The target is a bacterial ATP-dependent RNA helicase HrpB C-terminal domain-containing protein.

Target sequence: MCEVLWGMLSYGQQQEVRSIAPSHITVPAGSEIRLEYRLGTEAPVLRVRLQECFGLADTPAVDRGRRPVLMELLSPGFKPVQLTSDLRSFWSGTYFEVRKELRRRYPKHSWPENPLEAEAVRGVQKRR

Starting minibinder sequence: DPEEEHEANMFVFMLWTIGEDNGIKPSELAKIVRDILKEYRDKLSPAMKRALRVLLRSILREQ

Co-folded model of the target and the binder:
């Protein structure tokens, strides 16, 4: 059990461990999203809807910022859209390609031309 | 079971990352993993054993 191995660590080591391998990451829309840690030594996966990431310029990282997560960006229907470890590159290029399809499939959602200055949302924008 | 798998994978990632961050040699880390599997065999969940064995194989490939 994890409790046995956890008990091998001092209290100070346990605090340091949480900064290295956090269980969750909070995205701009406010959601606390549980990271998926995979078998082996690869970075954990952050599965998050694309519209919840508006305003997020760089890929979130674990290990005190040293290890970027693998982002699986999802549609509003929680279907895979894009896999990336370089969110900055995604916003500057591939985002505009996937935006075309997302606007067709999800016309009630906002898909801004400038996602870094847009408000992150969990659902459709219902206003005026 | 999926929760135990997730926790095991997280712990193994952490163990690897601490070793890498502190410059622990692959052979030394492999010994630590082998010792855990040997000493705690009857106390470790199947998910944790699987995750530790996968880590061990990953370490040995780096050598």
């Amino acid at each position: 059990m994890c409790e046995v191995l956890w008990g091998m660590l001092s209290y100070g080591q346990q605090q340091e461990v949480r900064s290295i391998a956090p269980s969750h990451i909070t995205v701009p829309a406010g959601s606390e999203i549980r990271l998926e840690y995979r078998l082996g030594t690869e970075a954990p996966v952050l599965r998050v809807r694309l519209q919840e990431c508006f305003g997020l310029a760089d890929t979130p990282a674990v290990d005190r910022g040293r290890r970027p997560v693998l982002m699986e960006l999802l549609s509003p229907g929680f279907k895979p859209v894009q896999l990336t470890s370089d969110l900055r590159s995604f916003w500057s290029g591939t985002y505009f390609e996937v935006r075309k399809e997302l606007r067709r499939r999800y016309p009630k959602h906002s898909w801004p031309e400038n996602p870094l200055e847009a408000e992150a949302v969990r659902g459709v924008q219902k206003r005026r | 079971d999926p929760e135990e798998e997730h926790e095991a994978n997280m712990f193994v990632f952490m163990l690897w990352t601490i070793g890498e961050d502190n410059g622990i040699k692959p052979s030394e880390l492999a010994k630590i993993v082998r010792d855990i599997l040997k000493e705690y065999r009857d106390k470790l969940s199947p998910a944790m054993k699987r995750a530790l064995r996968v880590l061990l194989r990953s370490i040995l490939r780096e050598q």

All structures and binding outcomes here are in silico predictions, not measurements.

The first design mutates binder Asn9 to Glu and Asp21 to His, and its predicted binding is much weaker than that of the starting sequence. Both sites lie in helix 1. Glu9 lacks the hydrogen bond from Asn9 to the backbone of target Tyr37, while His21 replaces a salt bridge to target Arg66 with hydrogen bonds to Asp63 and Arg66. Either loss could matter, and the starting binder remains the parent sequence.

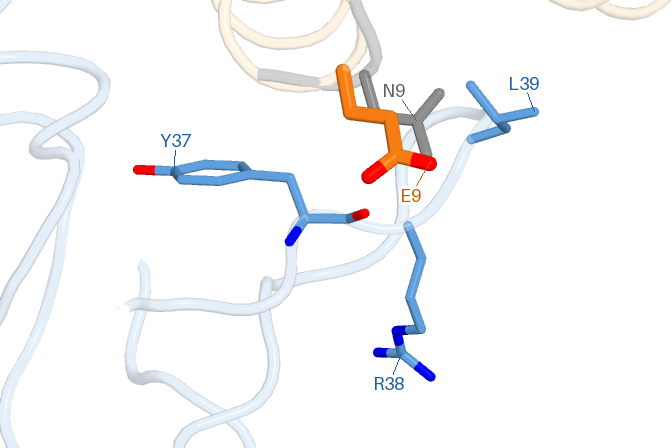
Asn9 to Glu beside target Tyr37, Arg38 and Leu39, with the old side chain gray, the new one orange and target residues blue. Only one of the repeated predictions is pictured each time, with dashes for its possible hydrogen bonds; the description keeps to bonds found in a majority of the models.

With His6 to Asn and Phe13 to Gln, the binder is predicted to engage the target far less readily. In the parent sequence, these helix 1 residues hold different patches: His6 hydrogen-bonds to target Arg34 and Leu35, and Phe13 nestles among target Tyr37, Glu42, Pro44, Val62 and Arg67. The variant cannot be placed reliably, but a polar amide plausibly suits the ring's site poorly.

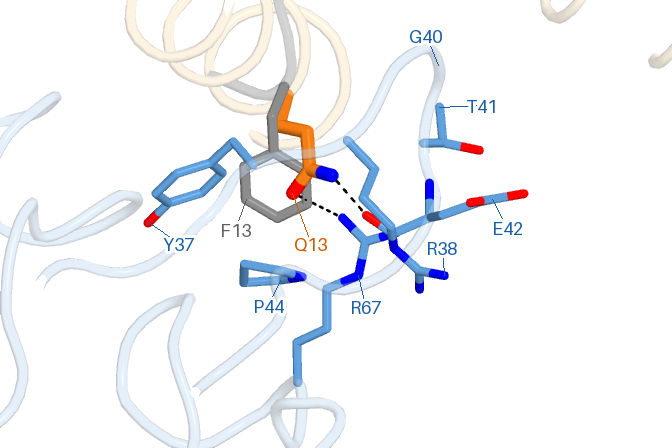
Phe13 to Gln, with target Tyr37, Glu42, Pro44 and Arg67.

The design carrying Met14 to Phe and Ala51 to Ile seems, by prediction, to bind much less strongly than the parent sequence. Met14 in helix 1 originally rests on target Val17, and Ala51 in helix 3 grazes target Leu39. Both mutations add bulk, but no dependable complex emerges to show whether either causes crowding.

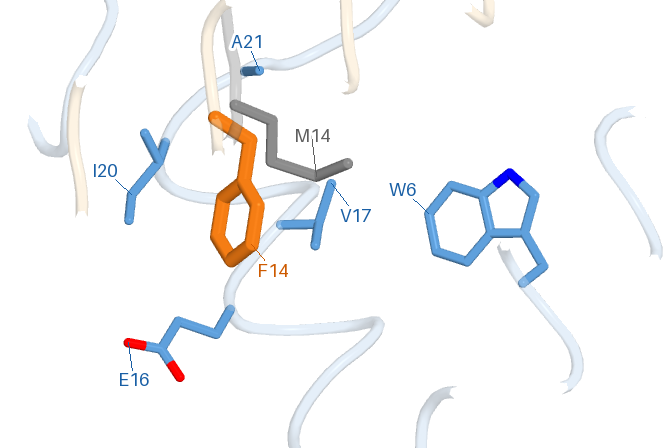
Met14 to Phe, with target Glu16, Val17 and Ile20.

For Asn9 to Phe with Phe11 to Met, computed binding is much weaker than that of the parent sequence. The binding geometry is uncertain. Chemically, a phenyl ring cannot reproduce the hydrogen bond from Asn9 to target Tyr37, and flexible methionine may cover target Leu5 less well than Phe11 of helix 1.

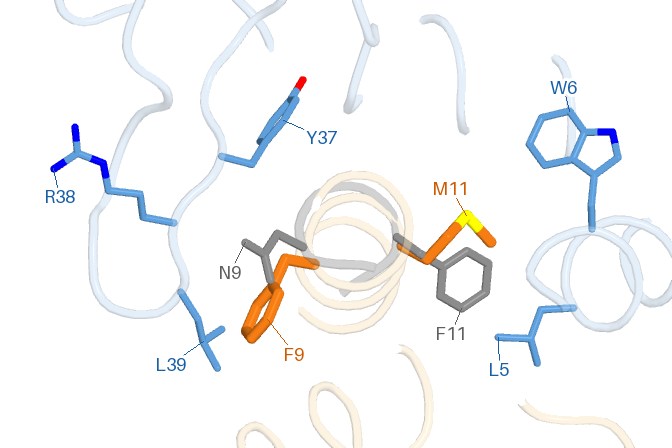
Asn9 to Phe and Phe11 to Met, with target Leu5, Trp6, Tyr37 and Leu39.

Given Met14 to Phe and Lys43 to Glu, the binder is now expected to bind more readily. Phe14 extends the methionine's contact with target Val17 to Glu16 and Ile20, suggesting that a broad ring covers this helix better. In binder helix 2, position 43 trades a backbone hydrogen bond with target Met1 for packing against Val4. Neither mutation is isolated, although Ile51 now looks the likelier cause of the earlier setback involving Phe14. This design becomes the parent sequence.

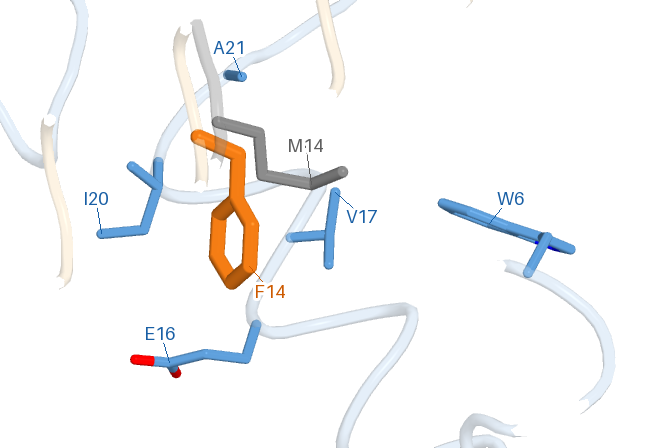
Met14 to Phe near target Trp6, Glu16, Val17, Ile20 and Ala21.

Modelling suggests that the design with Asn9 to Phe and Trp16 to Gln binds far less strongly than the new parent sequence. Phe9 touches target Tyr37 and Leu39 but forfeits the backbone hydrogen bond. Further along helix 1, Gln16 finds no lasting partner where tryptophan leans on target Thr41. A new salt bridge from binder Glu20 to target Arg67 evidently does not compensate.

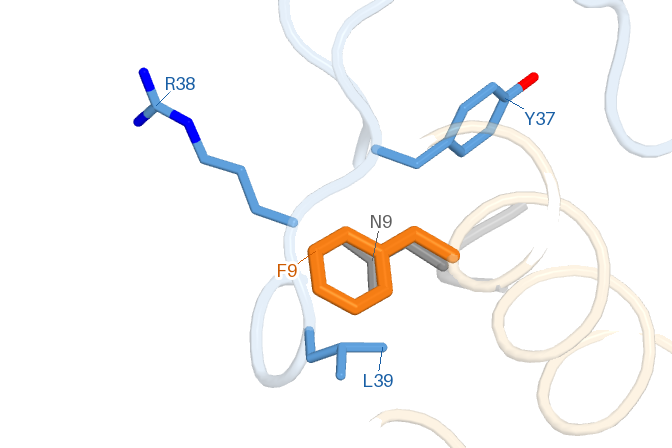
Asn9 to Phe beside target Tyr37, Arg38 and Leu39.

Glu3 to Trp and Phe14 to Leu are assessed together, and predicted binding falls far below that of the parent sequence. Near the start of helix 1, Trp3 lies against target Arg34 but cannot pair with its charge as glutamate does. Leu14 meets target Val17, Ile20 and Ala21 but misses Glu16. The lost salt bridge and smaller side chain may both contribute.

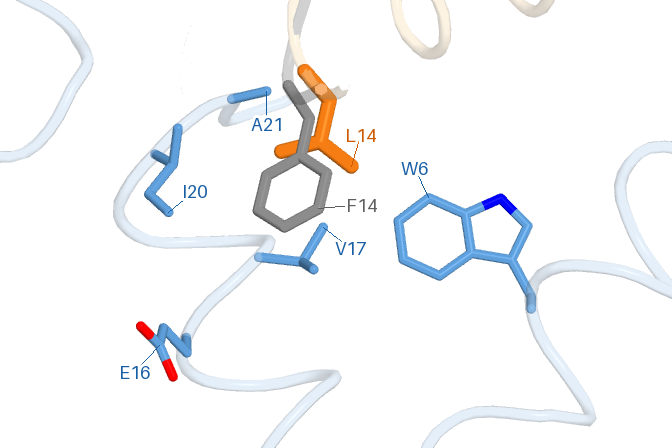
Phe14 to Leu, with target Glu16, Val17, Ile20 and Ala21.

After Tyr40 to Asp and Leu44 to Val, the modelled binder associates much less readily. Tyr40 in helix 2 covers target Val4 and Met8, whereas Asp40 makes no persistent contact. In the following loop, the shorter Val44 gives up target Leu5 and only brushes Cys2. This nonpolar end of the target probably needs larger hydrophobic partners.

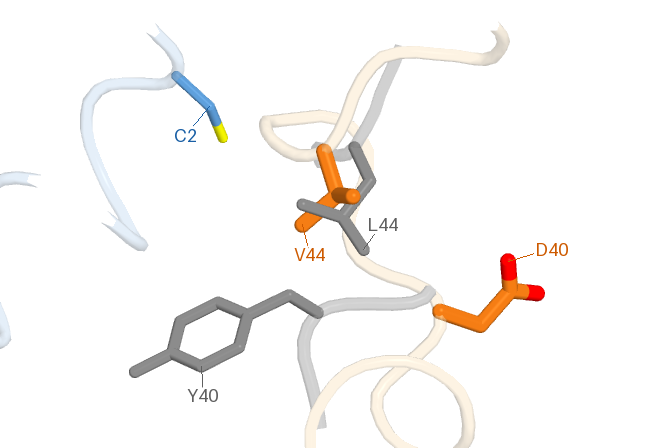
Tyr40 to Asp and Leu44 to Val near target Cys2, with the old binder superimposed on the new pose.

It appears from the prediction that Asn9 to Leu with Phe14 to Gly binds much less strongly than the parent sequence. Leucine approximates asparagine in size but loses the hydrogen bond to target Tyr37. Glycine removes the ring, leaving only glancing contact with target Val17 and Ala21, and may also destabilize helix 1.

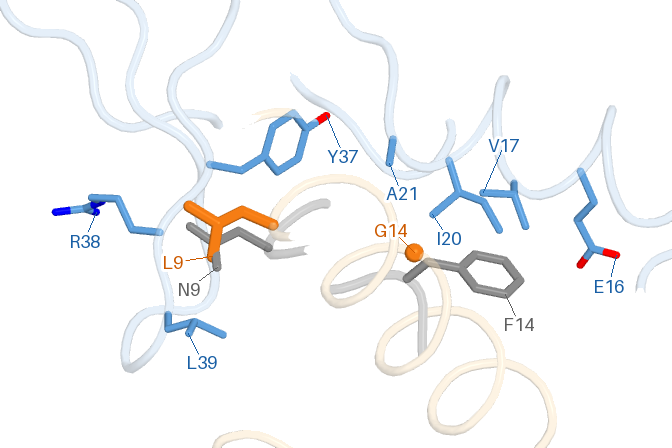
Asn9 to Leu and Phe14 to Gly, with target Val17, Ala21, Tyr37 and Leu39.

The next design combines Glu7 to Arg with Asp21 to Glu, and its computed binding is far weaker than that of the parent sequence. Position 7 in helix 1 only skims the target with either residue. Glu21, like aspartate, pairs with target Arg66 while lying near the like-charged Asp63. Binder His6 loses its hydrogen bond to target Arg34, but the contacts do not clearly explain so large a decline.

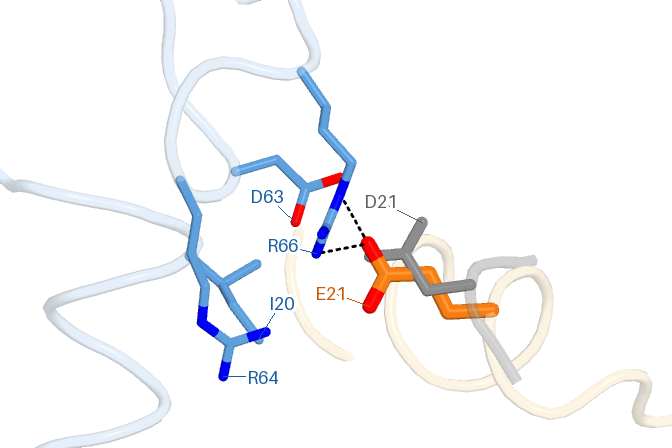
Asp21 to Glu beside target Asp63, Arg64 and Arg66.

Carrying Trp16 to Arg and Val54 to Ala, the binder is predicted to bind less readily. Arg16 hydrogen-bonds to the backbone of target Thr41 in place of tryptophan's packing, and Ala54 in helix 3 scarcely reaches target Leu39, which valine rests against. Reduced nonpolar coverage may outweigh the gains, which include contact between binder Ala51 and target Leu39.

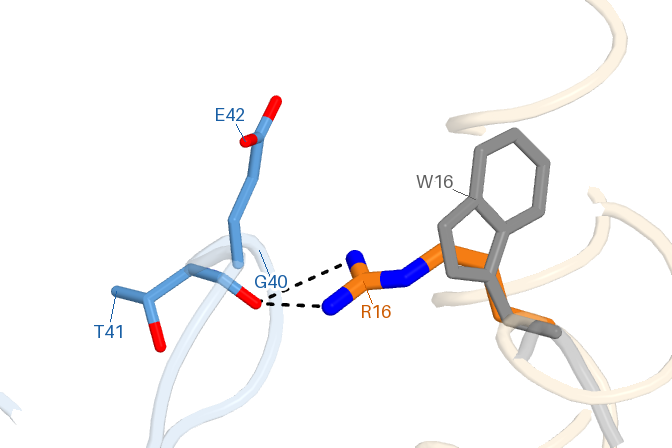
Trp16 to Arg, with target Gly40, Thr41 and Glu42.

In the model, the design with Phe14 to Arg and Tyr40 to Leu seems to bind far less strongly than the parent sequence. Arg14 keeps target Val17 and hydrogen-bonds to the Ala21 backbone, but leaves Glu16 and Ile20. Position 40 shifts from target Val4 and Met8 to Leu5. Placing a charge against mostly nonpolar residues could be costly, as could removing either ring.

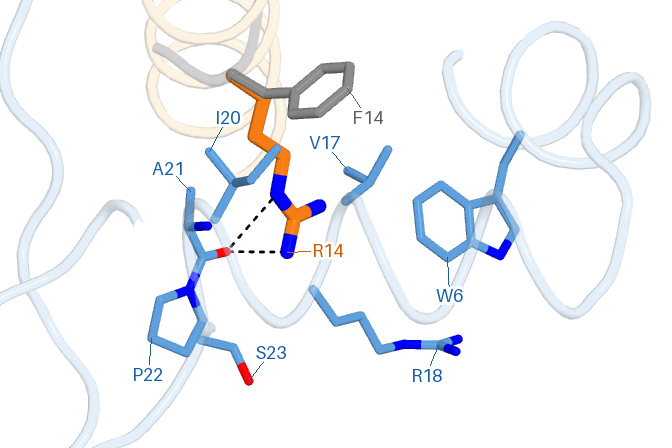
Phe14 to Arg near target Val17, Ile20 and Ala21.

For Thr17 to Arg with Arg50 to His, predicted binding is stronger than that of the parent sequence. Arg17 in helix 1 retains threonine's contacts with target Ile20 and Asp63, adds a salt bridge to Asp63 and lies along Arg67. His50 in helix 3 settles onto target Leu39, which arginine only grazes. Together these gains may outweigh repulsion between Arg17 and target Arg66 and Arg67. The hydrogen bond from binder His6 to target Arg34 disappears, so it seems dispensable. Both mutations enter the parent sequence.

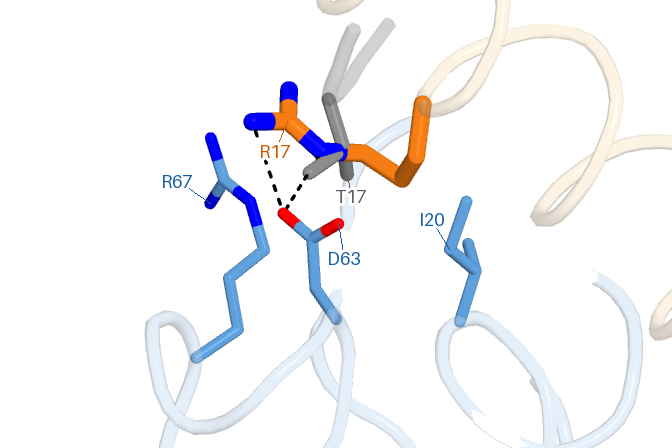
Thr17 to Arg, with target Ile20, Asp63 and Arg67.

With His6 to Asn and Ile18 to Ser, the binder is expected to bind about as readily as this updated parent sequence. Asn6 exchanges packing on target Arg34 for hydrogen bonds to the Leu35 and Tyr37 backbone. Ser18 in helix 1 surrenders most of isoleucine's contact with target Gln13, Glu16 and Ile20. The effects may cancel or both be small, and neither mutation is kept. Tolerance of Asn6 points to Gln13 in the binder as the liability in their earlier pairing.

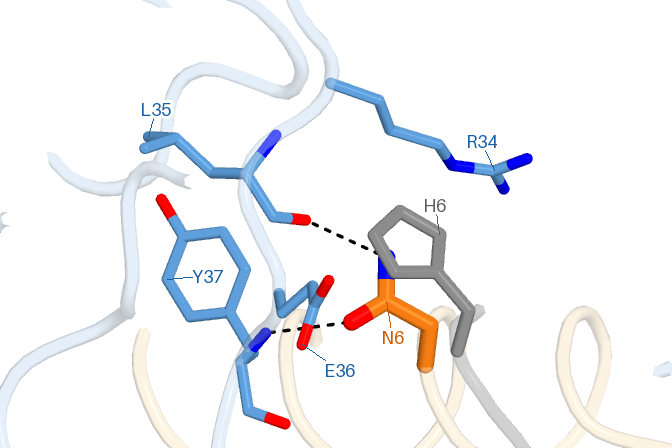
His6 to Asn beside target Arg34, Leu35 and Tyr37.

Computation suggests that the design with Val12 to Ala and Trp16 to Tyr binds less strongly than the parent sequence. Tyr16 keeps target Thr41, but both it and binder Arg17 lose their packing against target Arg67. Position 12 in helix 1 has no stable target contact before or after, so any effect there is probably indirect, perhaps through the binder's own fold.

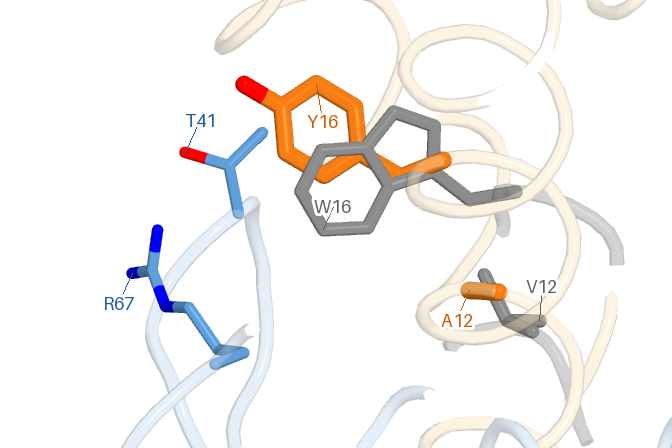
Trp16 to Tyr and Val12 to Ala, with target Thr41 and Arg67.

Here His6 to Asn accompanies Trp16 to Tyr, and modelled binding is on par with that of the parent sequence, which is retained. Asn6 again hydrogen-bonds to the target backbone at Leu35 and Tyr37, and Tyr16 again reaches target Thr41 without Arg67. The smaller ring thus seems tolerable, implicating Ala12 in the preceding design, unless Asn6 offsets a cost of tyrosine.

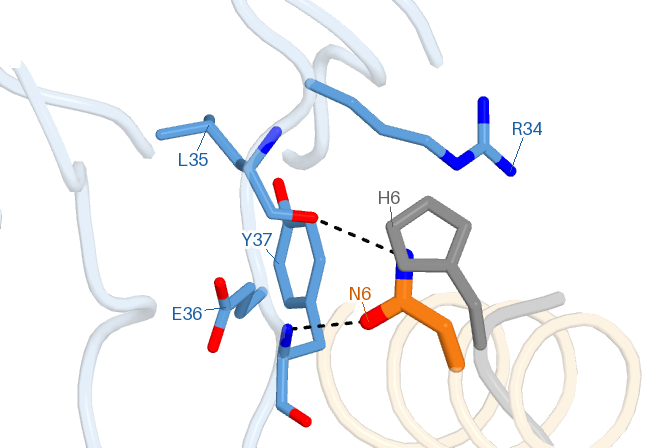
His6 to Asn near target Arg34, Leu35, Glu36 and Tyr37.

Bearing Phe13 to Ala and Tyr40 to Phe, the binder is predicted to bind far less readily, and no trustworthy arrangement on the target results. Alanine removes the ring seated among target Tyr37, Pro44, Val62 and Arg67, whereas Phe40 removes only a hydroxyl from the side chain touching target Val4. Position 13 is the likelier cause, though it is not tested alone.

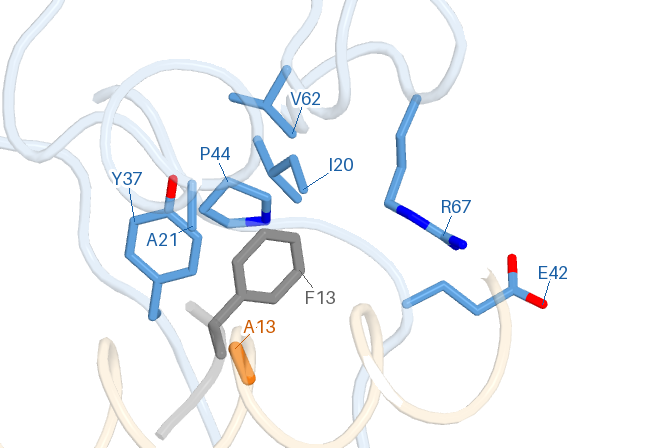
Phe13 to Ala, with target Tyr37, Pro44, Val62 and Arg67.

The best design overall carries Met14 to Phe, Thr17 to Arg, Lys43 to Glu and Arg50 to His. Its interface is confidently modelled, and its predicted binding is much stronger than that of the starting binder.

Final sequence: DPEEEHEANMFVFFLWRIGEDNGIKPSELAKIVRDILKEYRDELSPAMKHALRVLLRSILREQ

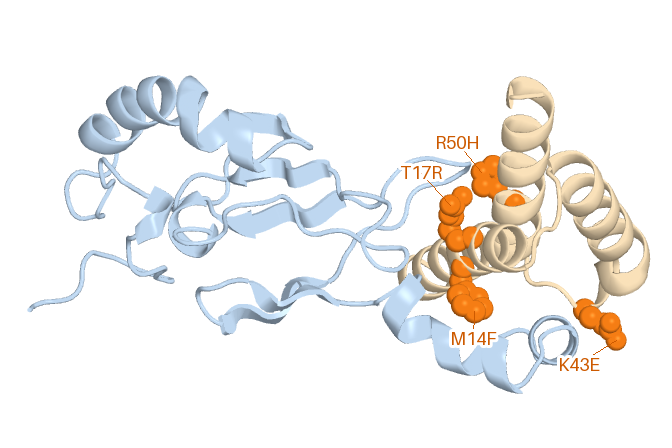
The final complex, with the target pale blue, the binder pale orange and side chains that differ from the start as orange spheres.

The predictions favor an interface carried by binder helix 1, although the paired mutations make each positional preference an inference. At its center, they favor Asn9 for hydrogen bonding to the backbone of target Tyr37, Phe13 for filling the site among target Tyr37, Pro44 and Val62, and Phe14 for covering target Glu16, Val17 and Ile20. An aromatic residue at binder position 16 suits target Thr41. Complementary charges flank this core: binder Glu3 pairs with target Arg34, Arg17 with target Asp63, and Asp21 with target Arg64 and Arg66.

The other helices and their connecting loop supply supporting packing, with Tyr40 and Leu44 on target Val4 and Leu5, and His50 and Val54 on target Leu39. Binder position 6 accepts His or Asn, and Ser18 or Tyr16 is tolerated alongside Asn6. The predictions disfavor designs that sacrifice the hydrogen bond at position 9, remove the rings at 13, 14 or 16, or trim the supporting hydrophobic side chains. They also suggest caution at Val12 and Ala51, where a change in size may matter despite little direct contact with the target.